# Tuning an antibody against a Roseibium protein

The target is a bacterial spore germination immunoglobulin-like domain-containing protein from Roseibium.

Target sequence: MTAGFIRRRVAAGSVLAMCAVFPHWAAADPAAPTVPAPAPALVESFSQLDAAWASAPLAFTAADFAQAPARGFGKYQPRGSAVFAPGETMTVYVQPVGYGFTSSDAGLSYDIQASYRLIMPSGQVLAAEDKFASIQGTSRSEDRQAFTSMTFTFEGLPEGAYSLETTFTDAASGKQGIITLPFEIKAAK

Starting antibody Fv (residues numbered sequentially per chain, H: for heavy, L: for light, no prefix for the target): VH: QVQLVQSGAEVKKPGSSVKVSCKSSGGSVDNVIISWVRQAPGQGLDWMGGIRLANGNTAYAQKFQGRVTISADIFSNTAYMELNSLTSEDTAVYFCARAEANRIGLGPDVWGQGTTVTVSS VL: QSALTQPPAVSGTPGQRVTISCSGSDSNTGFLGVNWYQQFPGTAPKLLIYSFSKRPSVVPDRFSGSKSGTSASLAISGLQSEDEAEYYCAAQGVSAPARVFGGGTQLTVL

A model of the two together, with the target as the first chain:
């Protein structure tokens, strides 16, 4: 149920301070703004999305290797391969969903902290960093288009198979989501 | 091209504190870690701690935990190291060093000139 | 953190090849790379070698690095009088940004 949009409508039967002997419908007063209301079906769908988003775990609608850092939400080219040359920069693009918002005078903010682990097939952790990146934003509305590009260059990593594990922790809700991306280092021919 | 310039030498009394600055010029501030490393006279290099400039995340060597505070002002591209409760054993040259943190395995490749801190009564 | 062990001193004559060793544990240090730094008296360290064997372009090719088991080595060929300095190995700890430095090796050129 999303009564907020309906409650924001300027009432057509204005109760604005009218002290004239004329009927309130007289055209002498300045007209209130006219703003089309959203269709009731659309409002209901937003309400269902709001509830689903709040109850959902932190998850990702995109989590993939990219050719280069994205220039905006969804504005990236997939790499299509998880095979990298030694010392090649790896770019990961992610789109989280289900994160929470914190209200302030500046608006509605989200804050998602990222940590990583570089892992061998044996489970041995070769490198890690806690809170090495963050996905943050502030808007007058709940901004559901959070994204980031993360770059890694593993200097001296030998040829072989590896996994890049990134853990995302949503500050507002405490929700956590984990992405595991297998990849291979192989010398270029 | 990238330079780190540190604040000048300091003479301090035991029990006081010192705050050393490290201003970065040139290069990007994205994916940058500033480390603090000290070297007592005739001794080796001793990592104290570091800060990731973009988010202010810090880490400290256990030896200095509780006595050192590392901070940054991203608007002036300056990192700070404050060491409290000074003793004569804290007499050393204090270096800041810059690393591109997304290049894991490279380590620090740009160093400041060093700041001599002398603790004497 | 695990210590990195270096000999405290090495010496050589001009034109010789000298090596400086750095010993540590694969599981705690050095898997992604051991770096080597050169330090002259009264100056800041300078990066010579990273990731065991990679050399920045500004560093002369007579400096080289290698790995064998849990040990790393810095080799200086064609030794020159200006190579007289302190040399440190360093490794990234598993959790960045921590660093582990060796105790340093004083190179004397006779």
């Amino acid at each position: 149920m999303t009564a907020g949009f309906i409650r924001r409508r300027v009432a057509a039967g204005s109760v604005l301070a009218m002290c004239a002997v004329f009927p309130h419908w007289a055209a002498a007063d300045p007209a209130a703004p006219t703003v089309p209301a959203p269709a009731p079906a659309l409002v209901e769908s937003f309400s269902q999305l709001d509830a689903a988003w709040a109850s959902a775990p932190l998850a990702f609608t995109a989590a993939d290797f990219a050719q280069a850092p994205a220039r905006g939400f969804g504005k990236y080219q997939p790499r299509g391969s998880a095979v990298f040359a030694p010392g090649e920069t790896m770019t990961v693009y992610v789109q989280p969903v289900g994160y929470g918002f914190t209200s302030s005078d500046a608006g509605l903010s989200y804050d998602i902290q990222a940590s990583y682990r570089l892992i061998m097939p044996s489970g041995q952790v070769l490198a890690a960093e806690d809170k090495f990146a963050s996905i943050q934003g502030t808007s007058r509305s709940e901004d559901r288009q959070a994204f980031t590009s993360m770059t890694f260059t593993f200097e001296g990593l030998p040829e072989g198979a590896y996994s890049l594990e990134t853990t995302f922790t949503d500050a507002a809700s405490g929700k956590q989501g984990i992405i595991t991306l297998p990849f291979e280092i192989k010398a270029a021919k | 091209q990238v330079q780190l310039v540190q604040s000048g030498a300091e003479v301090k009394k035991p029990g006081s504190s010192v705050k050393v600055s490290c201003k970065s010029s040139g290069g990007s501030v994205d994916n940058v870690i500033i480390s603090w490393v000290r070297q007592a006279p005739g001794q080796g290099l001793d990592w104290m701690g570091g800060i990731r400039l973009a988010n202010g995340n810090t880490a400290y060597a256990q030896k200095f935990q509780g006595r050192v505070t590392i901070s940054a002002d991203i608007f002036s591209n300056t990192a700070y190291m404050e060491l409290n409760s000074l003793t004569s054993e804290d007499t050393a040259v204090y270096f800041c060093a810059r690393a591109e943190a997304n290049r894991i395995g490279l380590g620090p490749d740009v160093w400041g000139q060093g700041t001599t801190v002398t603790v004497s009564s | 953190q695990s210590a990195l062990t270096q000999p405290p001193a090495v010496s050589g004559t001009p034109g010789q090849r000298v090596t400086i060793s750095c010993s540590g544990s694969d599981s705690n240090t050095g898997f992604l790379g051991v770096n080597w730094y050169q330090q002259f008296p009264g100056t800041a360290p300078k990066l010579l070698i990273y990731s065991f064997s990679k050399r920045p372009s500004v560093v002369p090719d007579r400096f080289s690095g290698s790995k064998s088991g849990t040990s790393a080595s810095l080799a200086i060929s064609g030794l020159q009088s200006e190579d007289e300095a302190e040399y440190y190995c360093a490794a990234q700890g598993v959790s960045a940004p921590a660093r582990v430095f060796g105790g340093g090796t004083q190179l004397t050129v006779l």

Every structure here, and every gain, loss or tie, is computed rather than measured.

## The CDR3 loops and the light chain

Is there any binding penalty from H:R103Y with L:A96G? H:R103 lies against T153 and forms a salt bridge with E155, while L:A96 rests on E129 and makes a backbone hydrogen bond to A128.

Yes, a large predicted one, and the mutant has no reliable pose. Tyrosine cannot keep the salt bridge and glycine may loosen its loop, so either could be responsible.

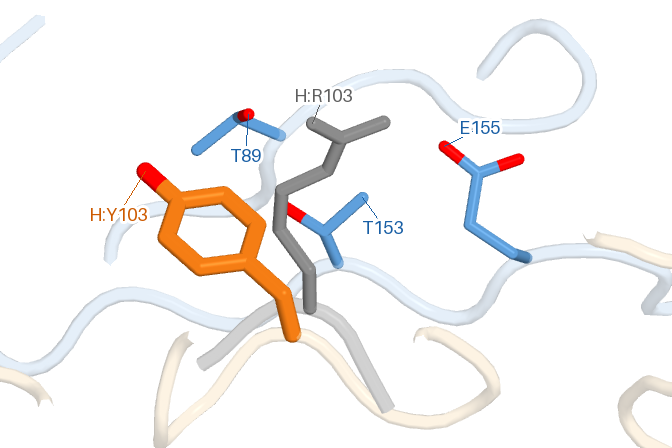
H:R103Y near T89, T153 and E155, with the old side chain gray, the new one orange and target residues blue. Each close-up shows one of several predicted models, with close polar atoms joined by dashes; some don't hold up in repeat predictions, and the text doesn't count them.

Do L:L32E and L:K54I compromise binding? L:L32 nestles against L118 and L157, and L:K54 pairs with the charge of E155.

Yes, predicted binding is badly compromised, with no trustworthy placement on the target. Putting a carboxylate among leucines is a plausible cause, though the salt bridge goes too.

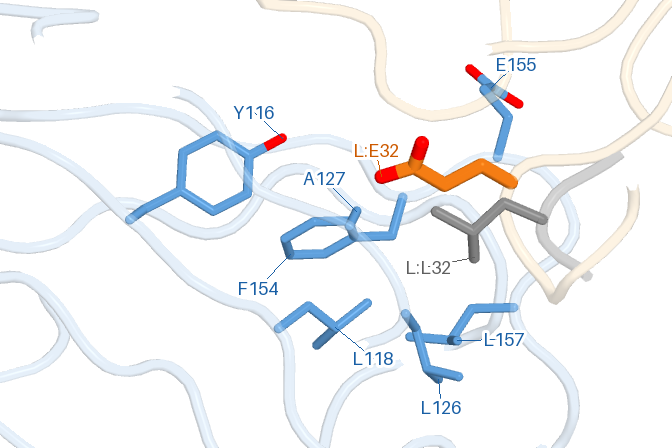
L:L32E overlaid on the earlier pose, with L118, L126 and L157 nearby.

How does H:N102D affect affinity? The asparagine hydrogen-bonds to T151, and its backbone pairs with that of T153.

Predicted affinity falls sharply, and no dependable pose emerges. Aspartate has nearly the same shape but adds a charge and cannot donate a side-chain hydrogen bond, which this version of the interface may not tolerate. The starting antibody remains the best design so far.

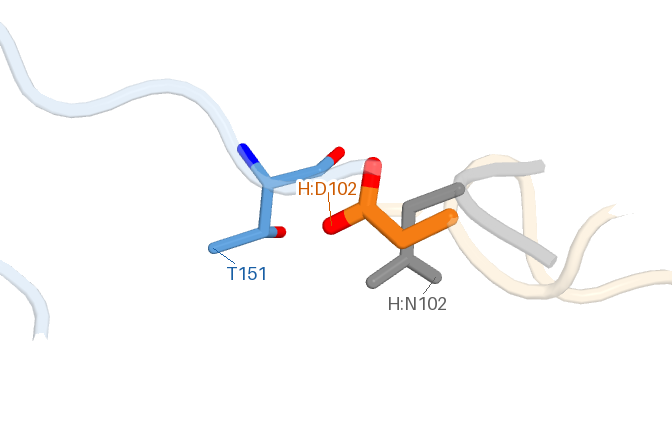
H:N102D overlaid on the earlier pose, beside T151.

## The CDR2 loops

Does binding go down after L:F52N and L:K54R? L:F52 has no lasting target contact, while L:K54 holds its salt bridge to E155.

No, predicted binding goes up, and both swaps carry forward. L:N52 only grazes G156, and L:R54 brushes P86 without keeping the bridge. The gain may come from elsewhere, as H:I104 now meets F152 and L:F31 meets M120.

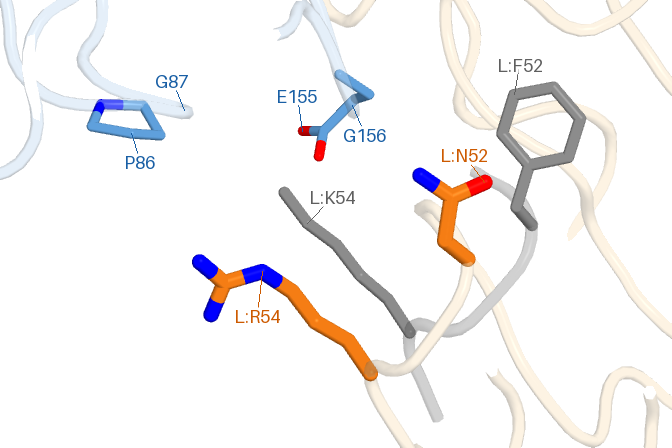
L:K54R and L:F52N with P86, G87, E155 and G156.

What is H:N57D likely to do to binding? In the best design so far, this asparagine just skims D130 and K131.

It is predicted to diminish it greatly. The pose shifts, H:D57 finds no stable contact, and L:F31 loses M120. Repulsion from the acidic E129 and D130 is a possible reason.

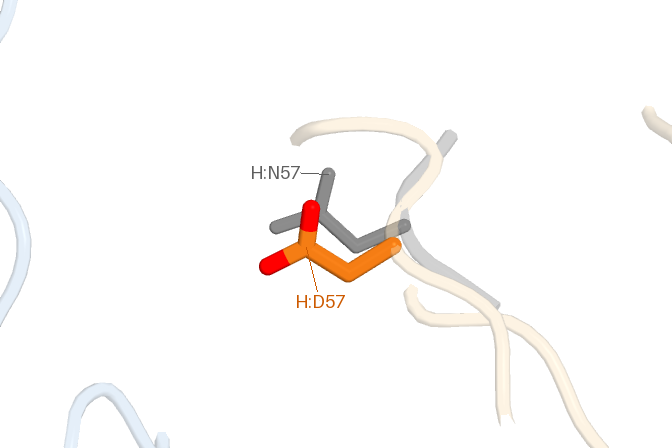
H:N57D, with the old binder overlaid on the new pose.

## Around E129 and T151

Any binding penalty from combining H:A54L, H:N102D and L:P97F? Neither H:A54 nor L:P97 touches the target consistently, while H:N102 bonds to T151 and the T153 backbone.

None; it is a large predicted bonus, and all three swaps carry forward. L:F97 lies against E129, and L:V94 gains L126 and A127. H:D102 keeps both hydrogen bonds, while H:L54 still has no regular contact. The added packing may explain the gain, but no single swap can claim it. The contacts do not explain why aspartate fits here after faring so poorly alone.

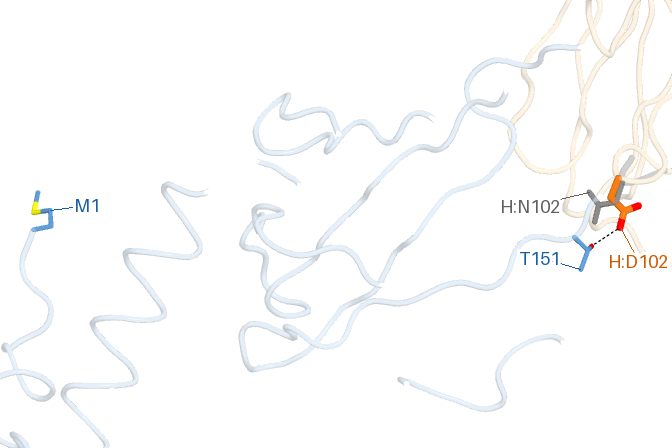
H:N102D with M1 and T151.

Is binding compromised by H:I33F, H:N55H and H:D102G together? H:I33 grazes E129, H:N55 hydrogen-bonds to the K131 backbone, and H:D102 bonds to T151 and T153.

Yes, severely, in the prediction. H:F33 gains packing on E129, but H:H55 merely brushes F132, H:G102 hardly reaches T153, and L:V94 loses L126 and A127. The missing hydrogen bonds probably outweigh what the new ring adds.

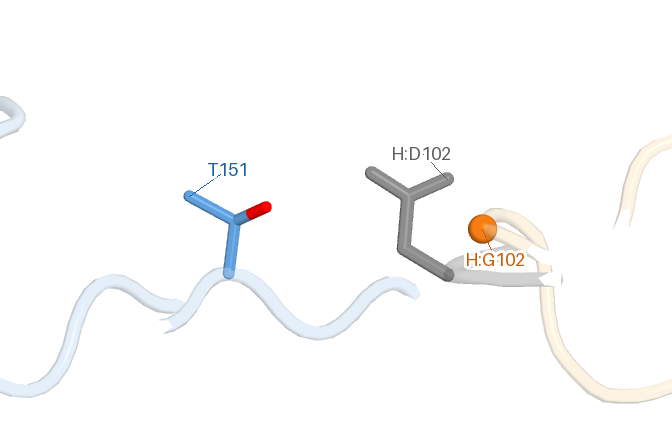
H:D102G beside T151.

What effect do L:A96L and L:F97W have on affinity? Both old residues sit against E129, and L:A96 also pairs with the A128 backbone.

Computed affinity drops steeply. The larger side chains still reach E129, but the A128 bond disappears, H:R52 lets go of F132, and H:D102 loses its bond to T151. The combined bulk may wedge the interface apart.

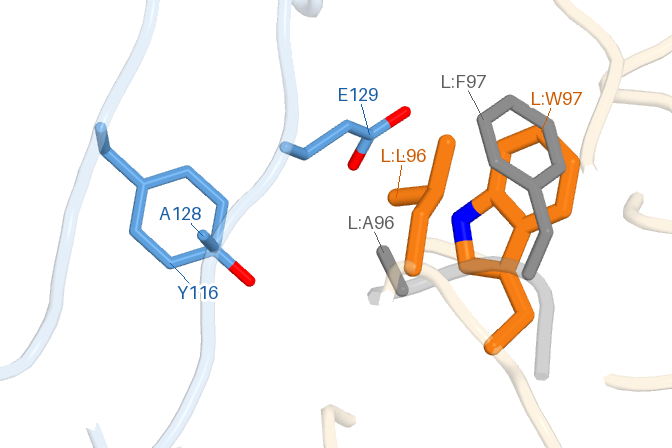
L:A96L and L:F97W with Y116, A128 and E129.

## Facing the glutamates E155 and E129

After H:L106R, does binding go down? This CDR-H3 leucine makes no sustained contact with the target.

No, it is predicted to rise, making this the best design so far. H:R106 lightly touches E155, and the framework residue L:Y50 now leans on that glutamate. A nearby positive charge probably suits E155, although no salt bridge appears.

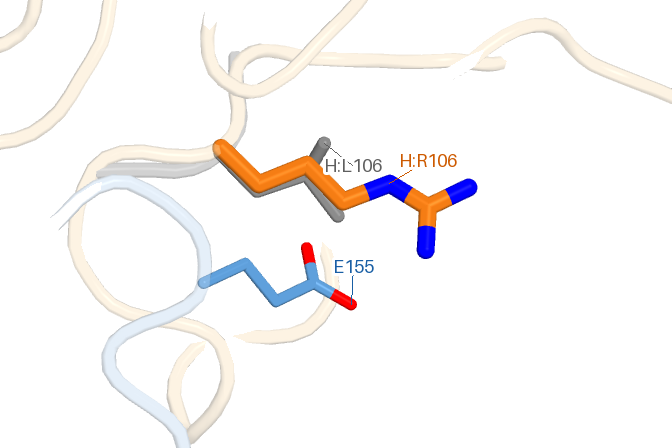
H:L106R near E155.

What is H:R52F likely to do? The arginine forms a salt bridge with E129, lies against F132 and hydrogen-bonds to the F132 backbone.

It is expected to weaken binding drastically, and the mutant has no credible pose. Phenylalanine could offer packing but neither polar interaction, which suggests that those help anchor the antibody.

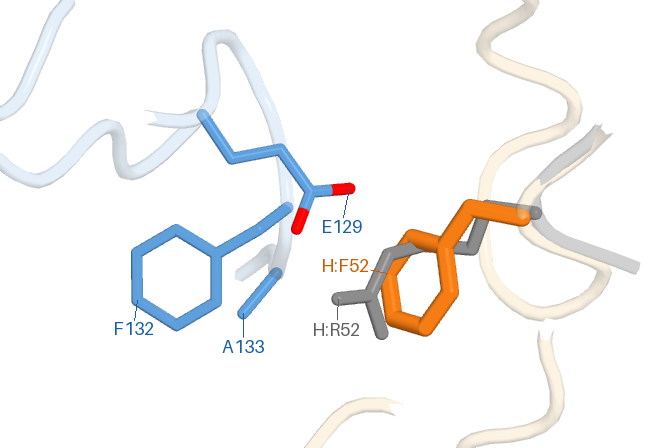
H:R52F overlaid on the earlier pose, with E129, F132 and A133.

Is there a penalty for H:D102E with L:A96N? H:D102 bonds to T151 and T153, while L:A96 pairs with A128 and rests on E129.

Yes, a clear predicted penalty. The old bonds survive, H:E102 adds packing on T151, and L:N96 adds a hydrogen bond to E129, yet L:V94 loses L126. The larger side chains may disturb the fit, but the contacts explain little here.

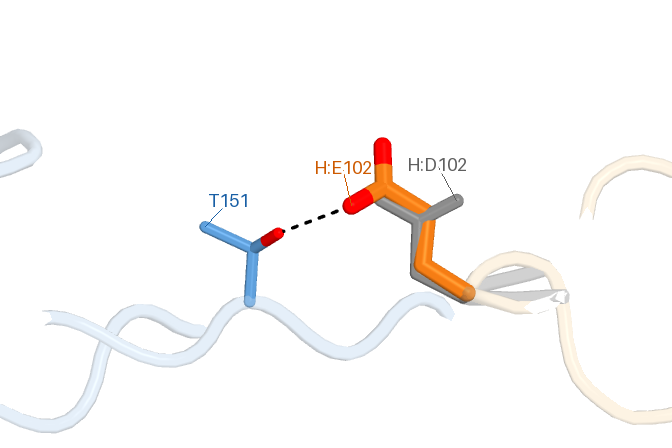
H:D102E beside T151.

Do L:G33N and L:S51D compromise binding? L:G33 just reaches G156, and L:S51 sits against E155 and hydrogen-bonds to it.

Yes, predicted binding suffers heavily, and no convincing pose remains. Aspartate would set one negative charge against another, while asparagine may crowd a spot that fits glycine. Either could do the damage.

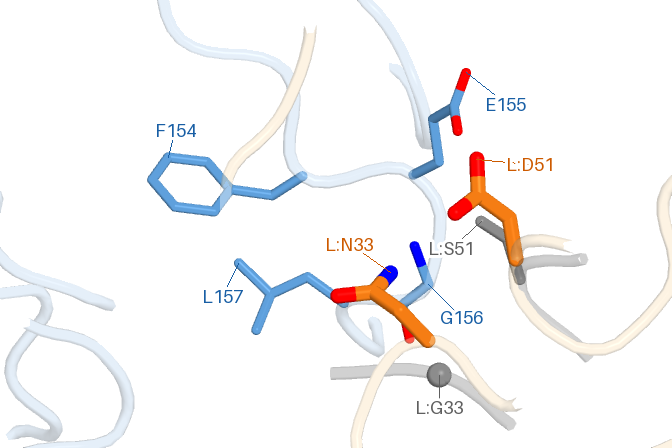
L:S51D and L:G33N overlaid on the earlier pose, with F154, E155, G156 and L157.

## Beside F154 and Q124

How does H:I104V affect affinity? The isoleucine presses against F152 and F154 and makes a backbone bond to T153.

There is no discernible effect on predicted affinity, and isoleucine stays. Valine gives up F152 but keeps F154 and the backbone bond, which appear to be enough.

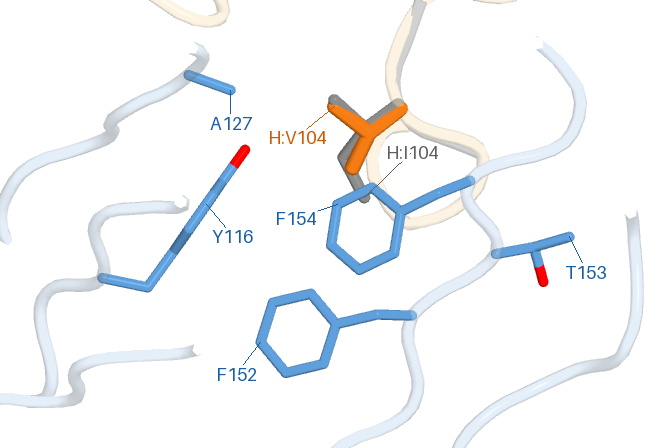
H:I104V with F152, T153 and F154.

Does binding go down with L:N28I? This CDR-L1 asparagine hydrogen-bonds to Q124.

No, predicted binding stays about level, and the swap is not kept. L:I28 has no persistent contact and L:L32 loses L126, so the Q124 bond seems dispensable.

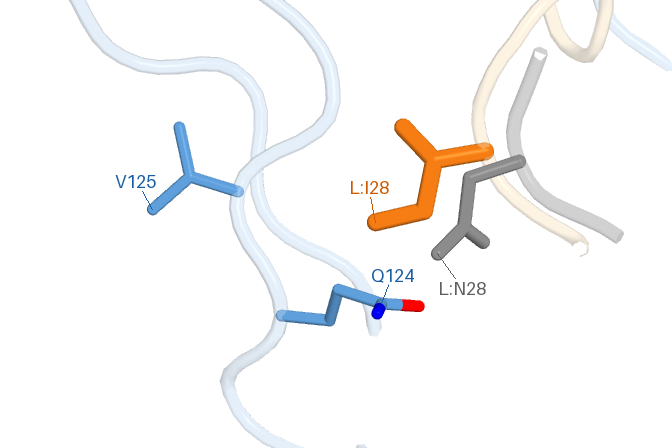
L:N28I with Q124 and V125.

## What this target wants

The best design overall carries H:A54L, H:N102D, H:L106R, L:F52N, L:K54R and L:P97F, and is predicted to bind far better than the start.

Final sequence: VH: QVQLVQSGAEVKKPGSSVKVSCKSSGGSVDNVIISWVRQAPGQGLDWMGGIRLLNGNTAYAQKFQGRVTISADIFSNTAYMELNSLTSEDTAVYFCARAEADRIGRGPDVWGQGTTVTVSS VL: QSALTQPPAVSGTPGQRVTISCSGSDSNTGFLGVNWYQQFPGTAPKLLIYSNSRRPSVVPDRFSGSKSGTSASLAISGLQSEDEAEYYCAAQGVSAFARVFGGGTQLTVL

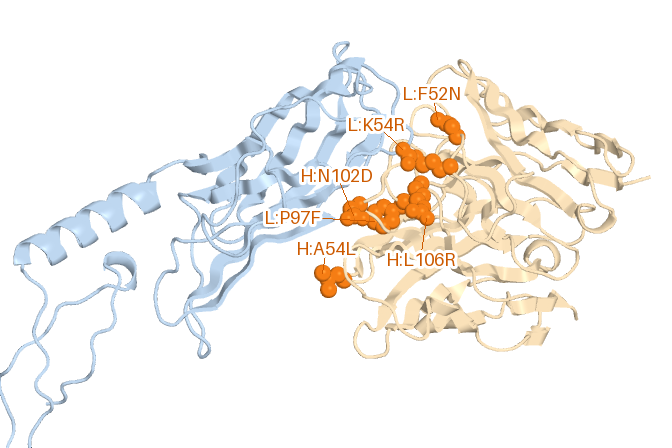
The final complex, target pale blue and binder pale orange, with changed side chains as orange spheres.

The predictions favor backbone pairing with the target's strands, through L:V94 and L:A96 at A128, and H:D102 and H:I104 at T153. Short polar side chains add hydrogen bonds, from H:N55 and H:N57 to the K131 backbone and from H:D102 to T151. That aspartate is favored only in the company of other swaps.

They also favor arginine at H:52 for E129 and F132, and neutral polar or positive neighbors for E155, such as L:Y50, L:S51, L:R54 and H:R106. Hydrophobic side chains complete the interface: L:F31 against M120, L126, L157, P158 and Y162, L:L32 and L:V94 against L126, L:F97 against E129, and isoleucine or valine at H:104 against F154.

They disfavor removing the arginine at H:52 or putting aspartate at H:57. On less certain evidence from combined swaps, they also warn against replacing H:R103, placing acids at L:32 or L:51, and adding bulk to L:A96 and L:F97.